A phenylalanine on a β-strand, flanked by proline-bearing loops, marked the site where a nanobody was modelled against a DUF7716 domain-containing protein from Burkholderiaceae. All structures and binding outcomes here were predictions, with no experiment behind them.

Target sequence: MPTIPATTASLKHILEHPGDFHGWLCLPQTPWTLDTEAAFIEDAANTEAATPPTTAPHPDWRVTLNSATIEDIVINAHDQVDEPTATQLFDAFVFYIDNQDFILL

Starting nanobody: EVQLVESGGGLVQPGRSLTLSCAASGFISSSDVMGWYRQAPGKQRELVAAIGSERISYADSVKGRFTISRDNAKNSIYLQMNSLRPEDTALYYCAAFVDLEQRFVLYWGQGTQVTVSS

A model of the two together, with the target as the first chain:
């Protein structure tokens, strides 16, 4: 099993602490779970937050959403329910990836 | 700050071999992922090979022909390219994913041109 770098975190932890992370979220290929390890990446040559990096560290990882978008997803979930569960946050994240829109909880 | 310098590109005939080198300056841990990417004219930059502490990855188009290796003492990676084809023609970039606690910072070299032509 590959050693996971110190800068990875579970998808659960990221969704529960969205303000703690900066950059673009990279994930391995689907299927994802709350336990999926993920990492954030910034391209040193491209400092614009709206422009995703063109690559991830491995071919089986992909660049998904920037941290600001992830934070918006979590804020939106909290606007709909008082204390969204980790599963609800995960469903909101996956829905946004699939639909580029916020889930109805 | 990290700087990456590629070398070893050139013009070669199909079926021949080349070795690319990338030397890193600045602090890079032996556990930081490094890799080779390439960009042909009019195309997006694509992964060729990546090497981490315990894992090597290759693009399907180069498996069996290209080999990435790492010399941690020299802070360098290499790409051995065998059985070169015209479609391997591209600007080849070295990249490093440097671990900065809560994120990776991606650094690029300036690129070295590989041209495969009869």
């Amino acid at each position: 099993m590959p050693t996971i770098p110190a800068t990875t975190a579970s998808l659960k932890h990221i969704l529960e602490h969205p303000g703690d992370f900066h950059g673009w979220l990279c994930l391995p290929q689907t299927p994802w779970t709350l336990d999926t390890e993920a990492a954030f990446i910034e391209d040193a040559a491209n400092t614009e937050a709206a422009t995703p990096p063109t690559t991830a560290p491995h071919p089986d990882w992909r660049v998904t959403l920037n941290s600001a978008t992830i934070e918006d997803i979590v804020i939106n979930a909290h606007d709909q329910v008082d204390e969204p569960t980790a599963t609800q946050l995960f469903d909101a994240f996956v829905f946004y990836i699939d639909n580029q829109d916020f889930i109805l909880l | 700050e990290v700087q990456l310098v590629e070398s070893g590109g050139g013009l070669v005939q199909p079926g021949r071999s080349l070795t690319l080198s990338c030397a890193a300056s600045g602090f890079i841990s032996s556990s930081d992922v490094m890799g080779w990417y390439r960009q042909a004219p009019g195309k997006q930059r694509e992964l060729v090979a990546a090497i981490g502490s315990e894992r090597i990855s290759y693009a399907d188009s180069v498996k069996g022909r290209f080999t990435i290796s790492r010399d941690n003492a020299k802070n360098s990676i290499y790409l051995q390219m065998n059985s070169l084809r015209p479609e391997d023609t591209a600007l080849y970039y070295c990249a490093a994913f440097v671990d900065l606690e809560q994120r990776f910072v991606l650094y690029w070299g300036q690129g070295t041109q590989v041209t495969v032509s009869s």

Numbering is sequential along each chain, not by an antibody scheme. Initially, the binder's CDR3 loop paired backbone to backbone with target Phe40, Glu42 and Ala44. Each step mutated the parent, meaning the best binder so far.

## Step 1: Charges in CDR3

I'd call Q102R, F104D and L106R a predicted loser for binding. Binder Phe104 and Leu106 had formed the backbone pairing while resting against target Ala39 and Ile41, respectively; Gln102 had hardly engaged. No reliable binding mode emerged, perhaps because charges suited these nonpolar contacts poorly.

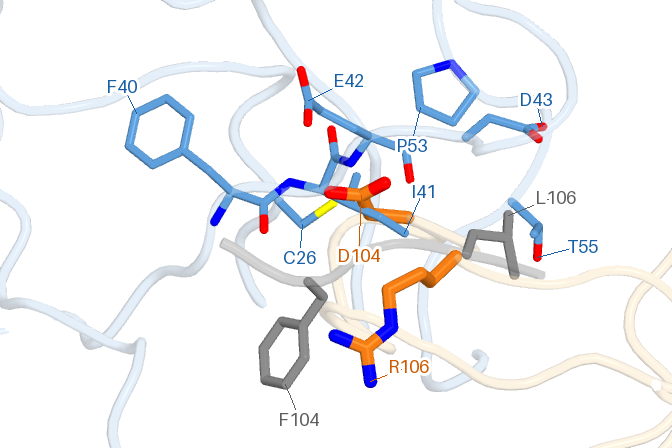
F104D and L106R overlaid on the parent's pose, with old side chains gray, new ones orange and target residues, including Phe40, Ile41 and Thr55, blue. Dashes in these pictures mark polar contacts in a single prediction; the text goes by what most predictions agree on, which may be fewer bonds.

## Step 2: Positions 55, 106 and 107

Variant R55N, L106P and Y107I lost predicted affinity. Binder Arg55 had formed a salt bridge with target Asp60, and binder Tyr107 had touched target Ala44. The variant could not be placed with confidence. Proline lacks an amide hydrogen, so it may have disrupted the backbone pairing.

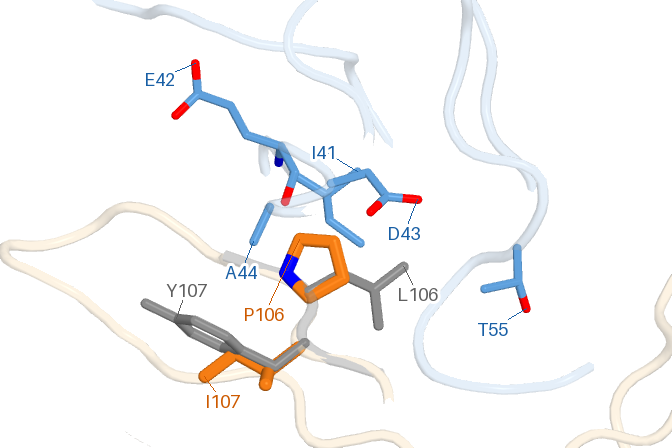
L106P and Y107I on the parent's pose, beside target Glu42, Asp43 and Ala44.

## Step 3: Positions 55 and 101

Following R55H and E101L, the binder was expected to bind less tightly. Its placement became uncertain. Binder Glu101 had only grazed target Ala6 and Thr7, so the likelier cost was replacing the salt-bridging arginine with a mostly neutral histidine.

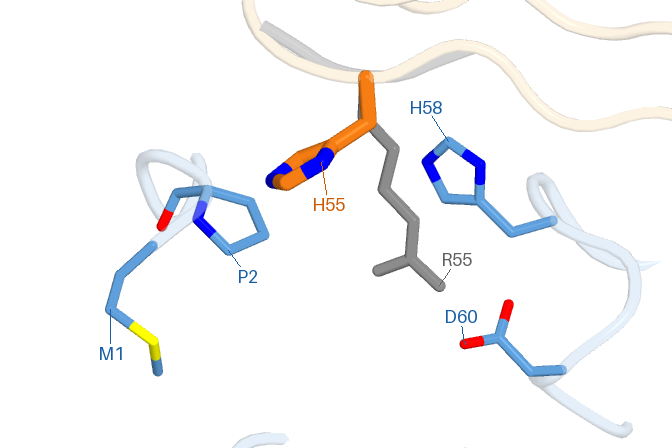
R55H on the parent's pose, near target His58 and Asp60.

## Step 4: Two arginines

I'd count R55Q with R103Y as a loser in the predictions. Binder Arg103 had lain against target Phe40 and paired with Glu42, as binder Arg55 had with target Asp60. No dependable complex resulted, possibly because both acids lost their positive partners.

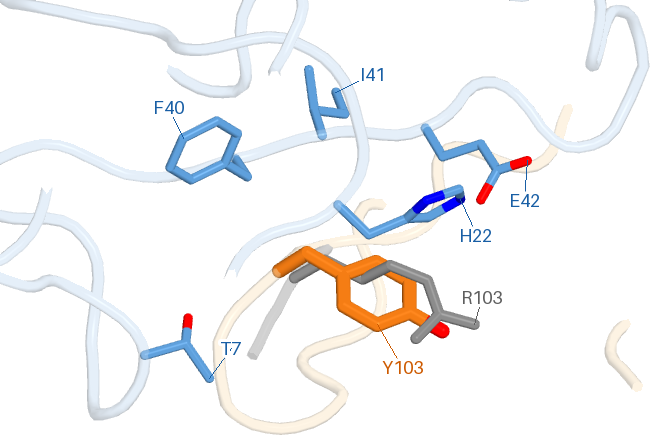
R103Y beside target Phe40 and Glu42.

## Step 5: Positions 99 and 107

Variant D99F with Y107Q showed a loss in computed affinity. Binder Asp99 and Tyr107 had contacted target Thr7 and Ala44, respectively. Phenylalanine may have crowded the threonine, but without a trustworthy pose the cause stayed open.

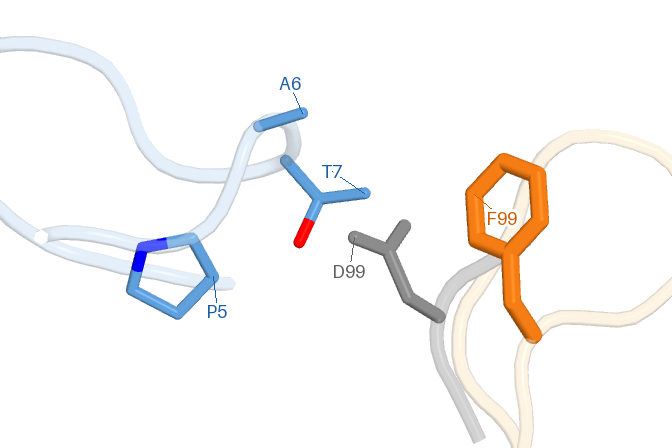
D99F on the parent's pose, near target Pro5, Ala6 and Thr7.

## Step 6: Positions 104 and 105

Following F104Y and V105I, the binder was predicted to bind more tightly. Binder Tyr104 kept the backbone bonds and the contact with target Ala39, and also reached target Thr7, Ile41 and Pro57. Binder Ile105 met target Ala44 as valine had. The broader aromatic packing plausibly helped, though neither mutation was tested alone. Both were carried forward.

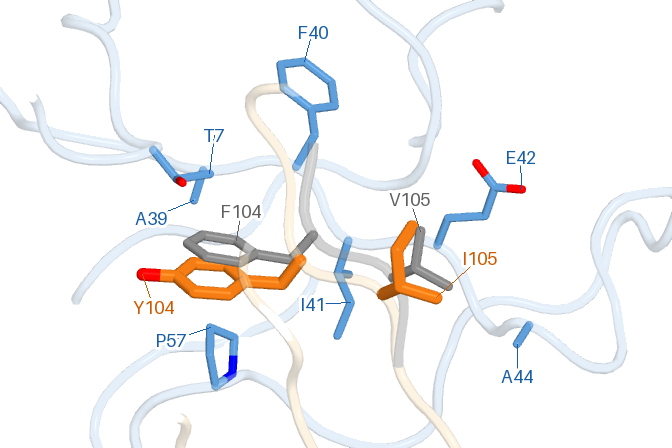
F104Y and V105I among target Thr7, Ala39, Ile41, Ala44 and Pro57.

## Step 7: Positions 29, 103 and 104

I'd call S29F, R103M and Y104I a heavy loser for predicted binding. The nanobody shifted pose: its Met103 met target Leu65, Ile97 and Gln100, while its Ile104 touched target Trp24 and bonded to Thr64's backbone. Binder position 29 made no lasting contact either way. Losing the ring and salt bridge together may have released the original strand.

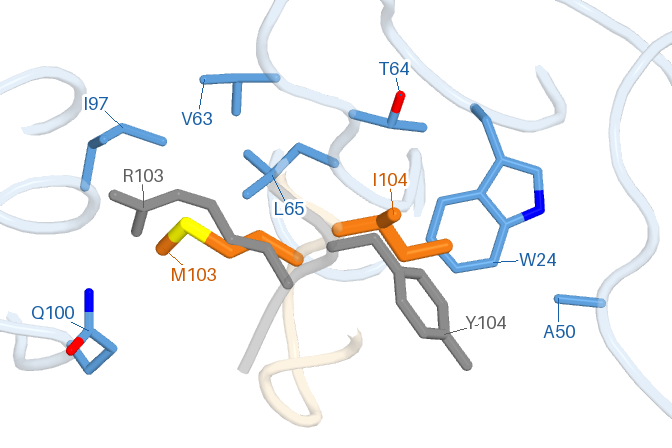
Y104I and R103M near target Trp24, Thr64 and Leu65, with the parent laid onto the new pose.

## Step 8: Positions 97 and 107

Variant F97T with Y107F suffered a large loss in predicted affinity. Binder Phe97 had nestled among target Ile41, Thr55, Ala56 and Pro57, and no convincing pose remained. Threonine probably could not fill that space, whereas the other mutation removed only a hydroxyl.

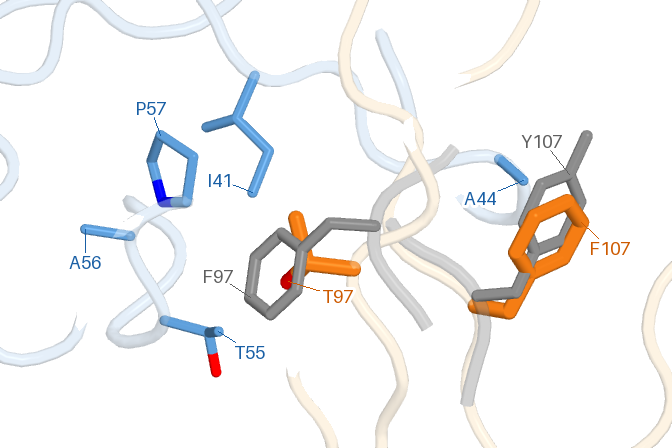
F97T and Y107F with target Ile41, Ala44, Thr55 and Pro57.

## Step 9: Positions 57, 97 and 105

Following S57W, F97V and I105Y, the binder was expected to bind far less tightly. It found no clear placement. Bulky rings replaced side chains lying against target Pro59 and Ala44, while binder position 97 lost its ring. Crowding, a cavity or both could have been responsible.

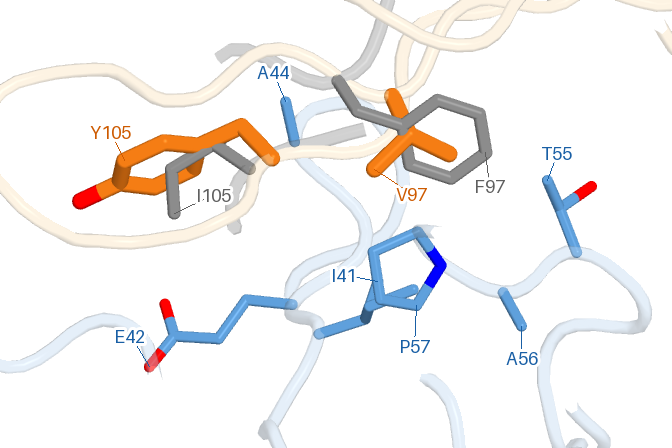
F97V and I105Y near target Ile41, Ala44 and Pro57.

## Step 10: All three CDRs

I'd call V33M, R55K and D99S a predicted winner. Binder Met33 settled against target Pro57, which valine had only brushed, and binder Lys55 restored a salt bridge to target Asp60 that had faded in the parent. These gains apparently outweighed losing binder Asp99's hydrogen bond to target Thr7 and binder Leu106's contact with target Ile41. This became the parent.

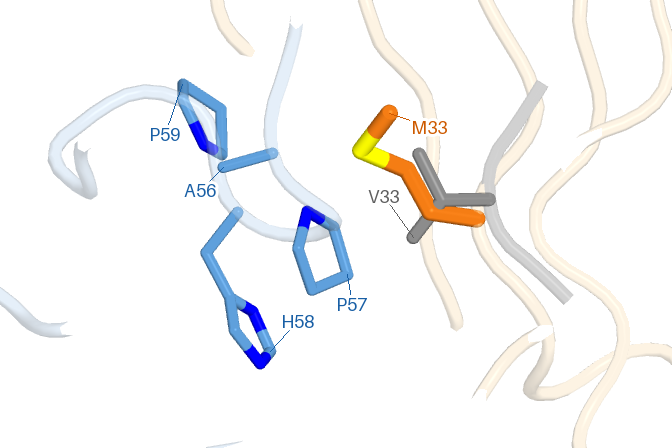
V33M beside target Pro57, His58 and Pro59.

## Step 11: Positions 97 and 106

Variant F97M with L106Y showed a steep drop in computed affinity. Binder Leu106 had fitted against target Asp43 and Thr55, and no reliable complex emerged. Tyrosine may have been too large there, or flexible methionine a poor substitute for the binder's Phe97 ring.

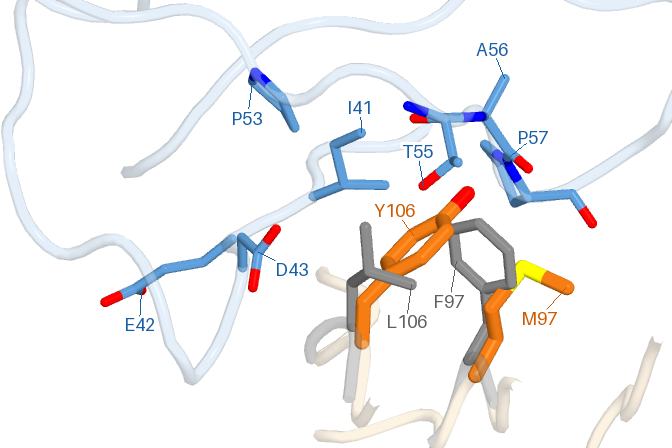
L106Y and F97M among target Ile41, Asp43, Thr55 and Pro57.

## Step 12: Positions 52 and 102

Following G52T and Q102L, the binder was modelled as binding more tightly. Binder Gln102 had by now reached target Phe21; leucine kept that contact and added target Pro5 and a backbone bond with Ala6, suggesting a welcoming nonpolar patch. Binder Ser99 and Leu100 engaged target Thr7, and binder Met33 reached target His58. Binder position 52 still lacked a consistent contact. Both mutations were kept.

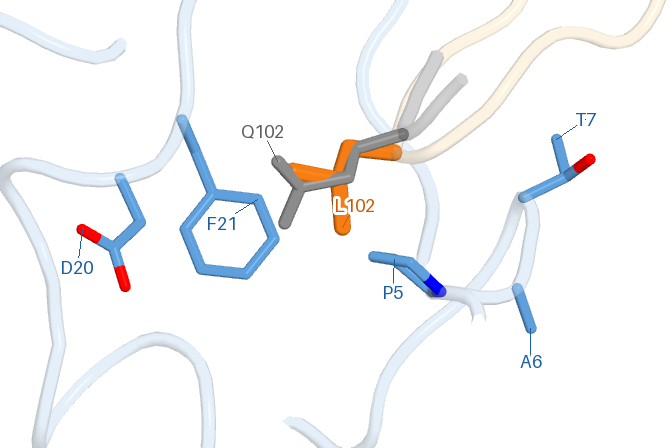
Q102L with target Pro5, Ala6 and Phe21.

## Step 13: Rings at 99 and 102

I'd judge S99H with L102F a loser by a wide predicted margin. Binder His99 still touched target Thr7, while binder Phe102 traded target Pro5 for Thr8, Ala9 and a backbone bond with Phe40. However, binder Leu100, Glu101 and Tyr104 lost contacts with target Thr7, Pro5 and Ile41, respectively. The rings may have displaced their neighbours.

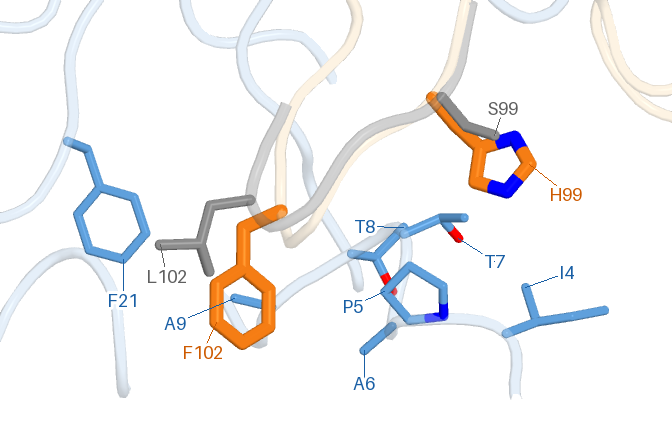
L102F and S99H near target Pro5, Thr7, Thr8, Ala9 and Phe21.

## Step 14: Positions 103 and 106

Variant R103G with L106Y lost much predicted affinity. Binder Arg103 had linked target Thr7, Phe40 and Glu42, and glycine offered neither its packing nor its charge. No credible pose was found. Tyrosine at binder position 106 had now featured in two large losses, though never alone.

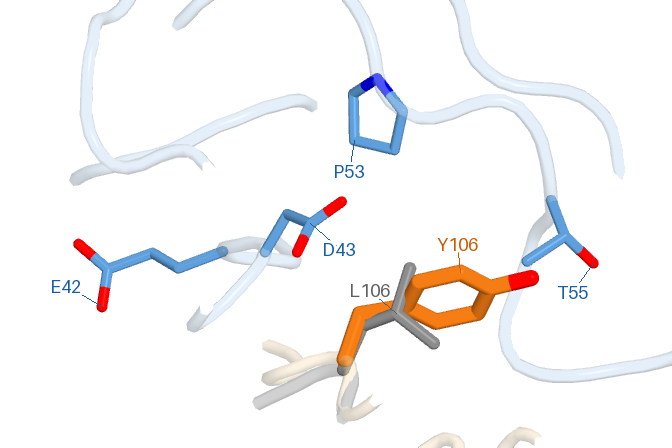
L106Y on the parent's pose, beside target Asp43 and Thr55.

## Step 15: Positions 57 and 97

Following S57T and F97L, the binder was expected to hold less tightly. Binder Leu97 retained target Ile41 and Pro57 but not Thr55 or Ala56, suggesting that the ring's breadth mattered. Binder Thr57 left target Pro59, and binder Met33 and Lys55 lost their links to target His58 and Asp60.

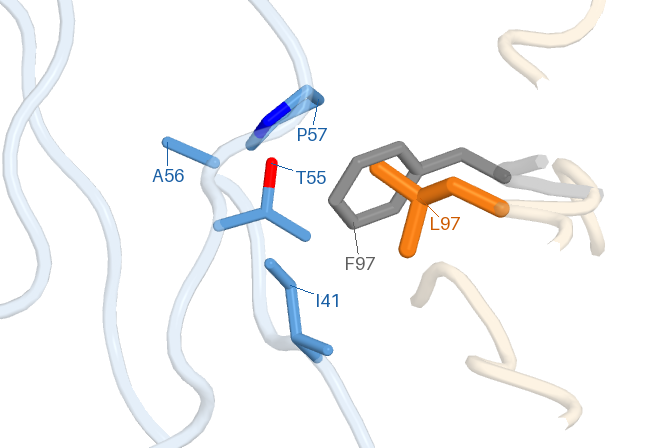
F97L among target Ile41, Thr55, Ala56 and Pro57.

## Step 16: Positions 100 and 107

I'd call L100G with Y107I a winner for computed binding. Binder Gly100 preserved the backbone hydrogen bond to target Thr7, while binder Ile107 only skimmed target Ala44 and binder Ile105 stopped packing there. These contacts did not explain the gain. The variant became the parent.

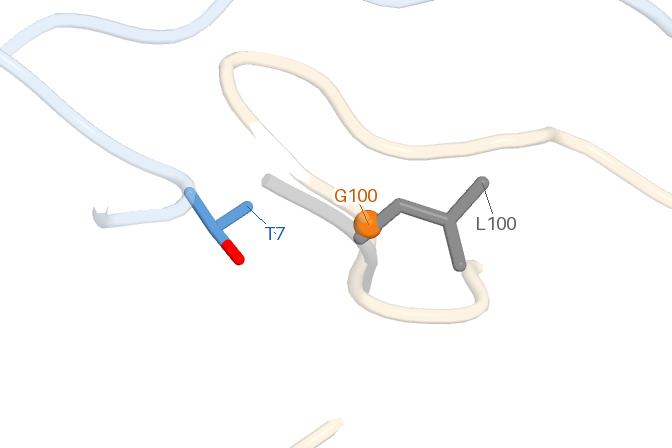
L100G beside target Thr7.

## Step 17: Positions 33 and 102

Variant M33V with L102E showed a large loss in modelled affinity. Binder Met33 had spanned target Pro57 to Pro59, which valine scarcely reached. Binder Glu102 only grazed target Pro5, Ala6 and Phe21, and neighbouring binder residues lost contacts with target Ile4 and Thr7. Shorter reach and a charge on a nonpolar patch could both have contributed.

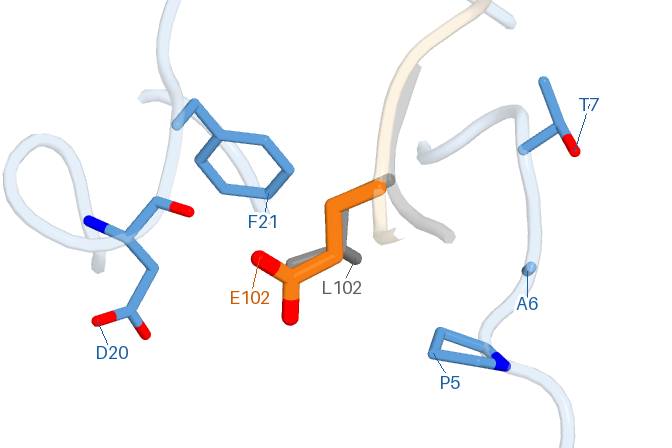
L102E near target Pro5, Asp20 and Phe21.

## The resulting design

The best design came from step 16 and was predicted to bind far better than the start. It carried V33M, G52T, R55K, D99S, L100G, Q102L, F104Y, V105I and Y107I.

Final nanobody: EVQLVESGGGLVQPGRSLTLSCAASGFISSSDMMGWYRQAPGKQRELVAAITSEKISYADSVKGRFTISRDNAKNSIYLQMNSLRPEDTALYYCAAFVSGELRYILIWGQGTQVTVSS

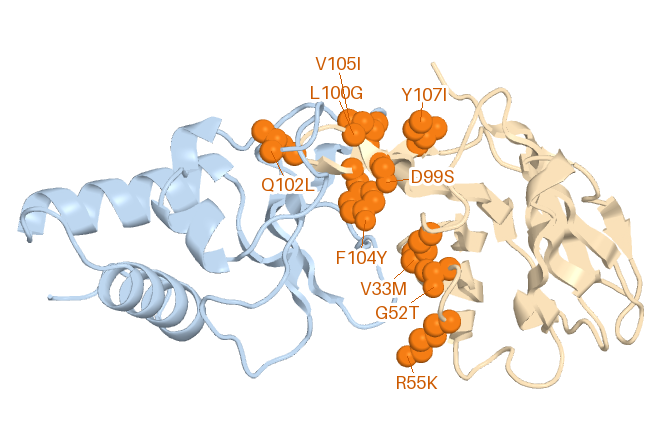
The final complex, with the target pale blue, the binder pale orange and side chains that differ from the start as orange spheres.

The predictions favored a CDR3 whose backbone paired with target Phe40, Glu42 and Ala44 and also held Ala6 and Thr7. On the binder, they favored phenylalanine at 97 and tyrosine at 104 to span target Ile41 and Pro57, leucine at 102 and 106 for close packing, and a long nonpolar methionine at 33. Positive binder residues at 55 and 103 matched target Asp60 and Glu42, while framework Tyr37 and Trp108 hydrogen-bonded to target Thr55 and Asp43. Small side chains suited binder positions 57, 99 and 100.

Because mutations always came in groups, each preference remained an inference. Taken together, the predictions argued against replacing the binder's ring at 97, neutralizing 55 or 103, adding bulk at 57 or 99, placing charge at 102, 104 or 106, and putting proline or tyrosine at 106.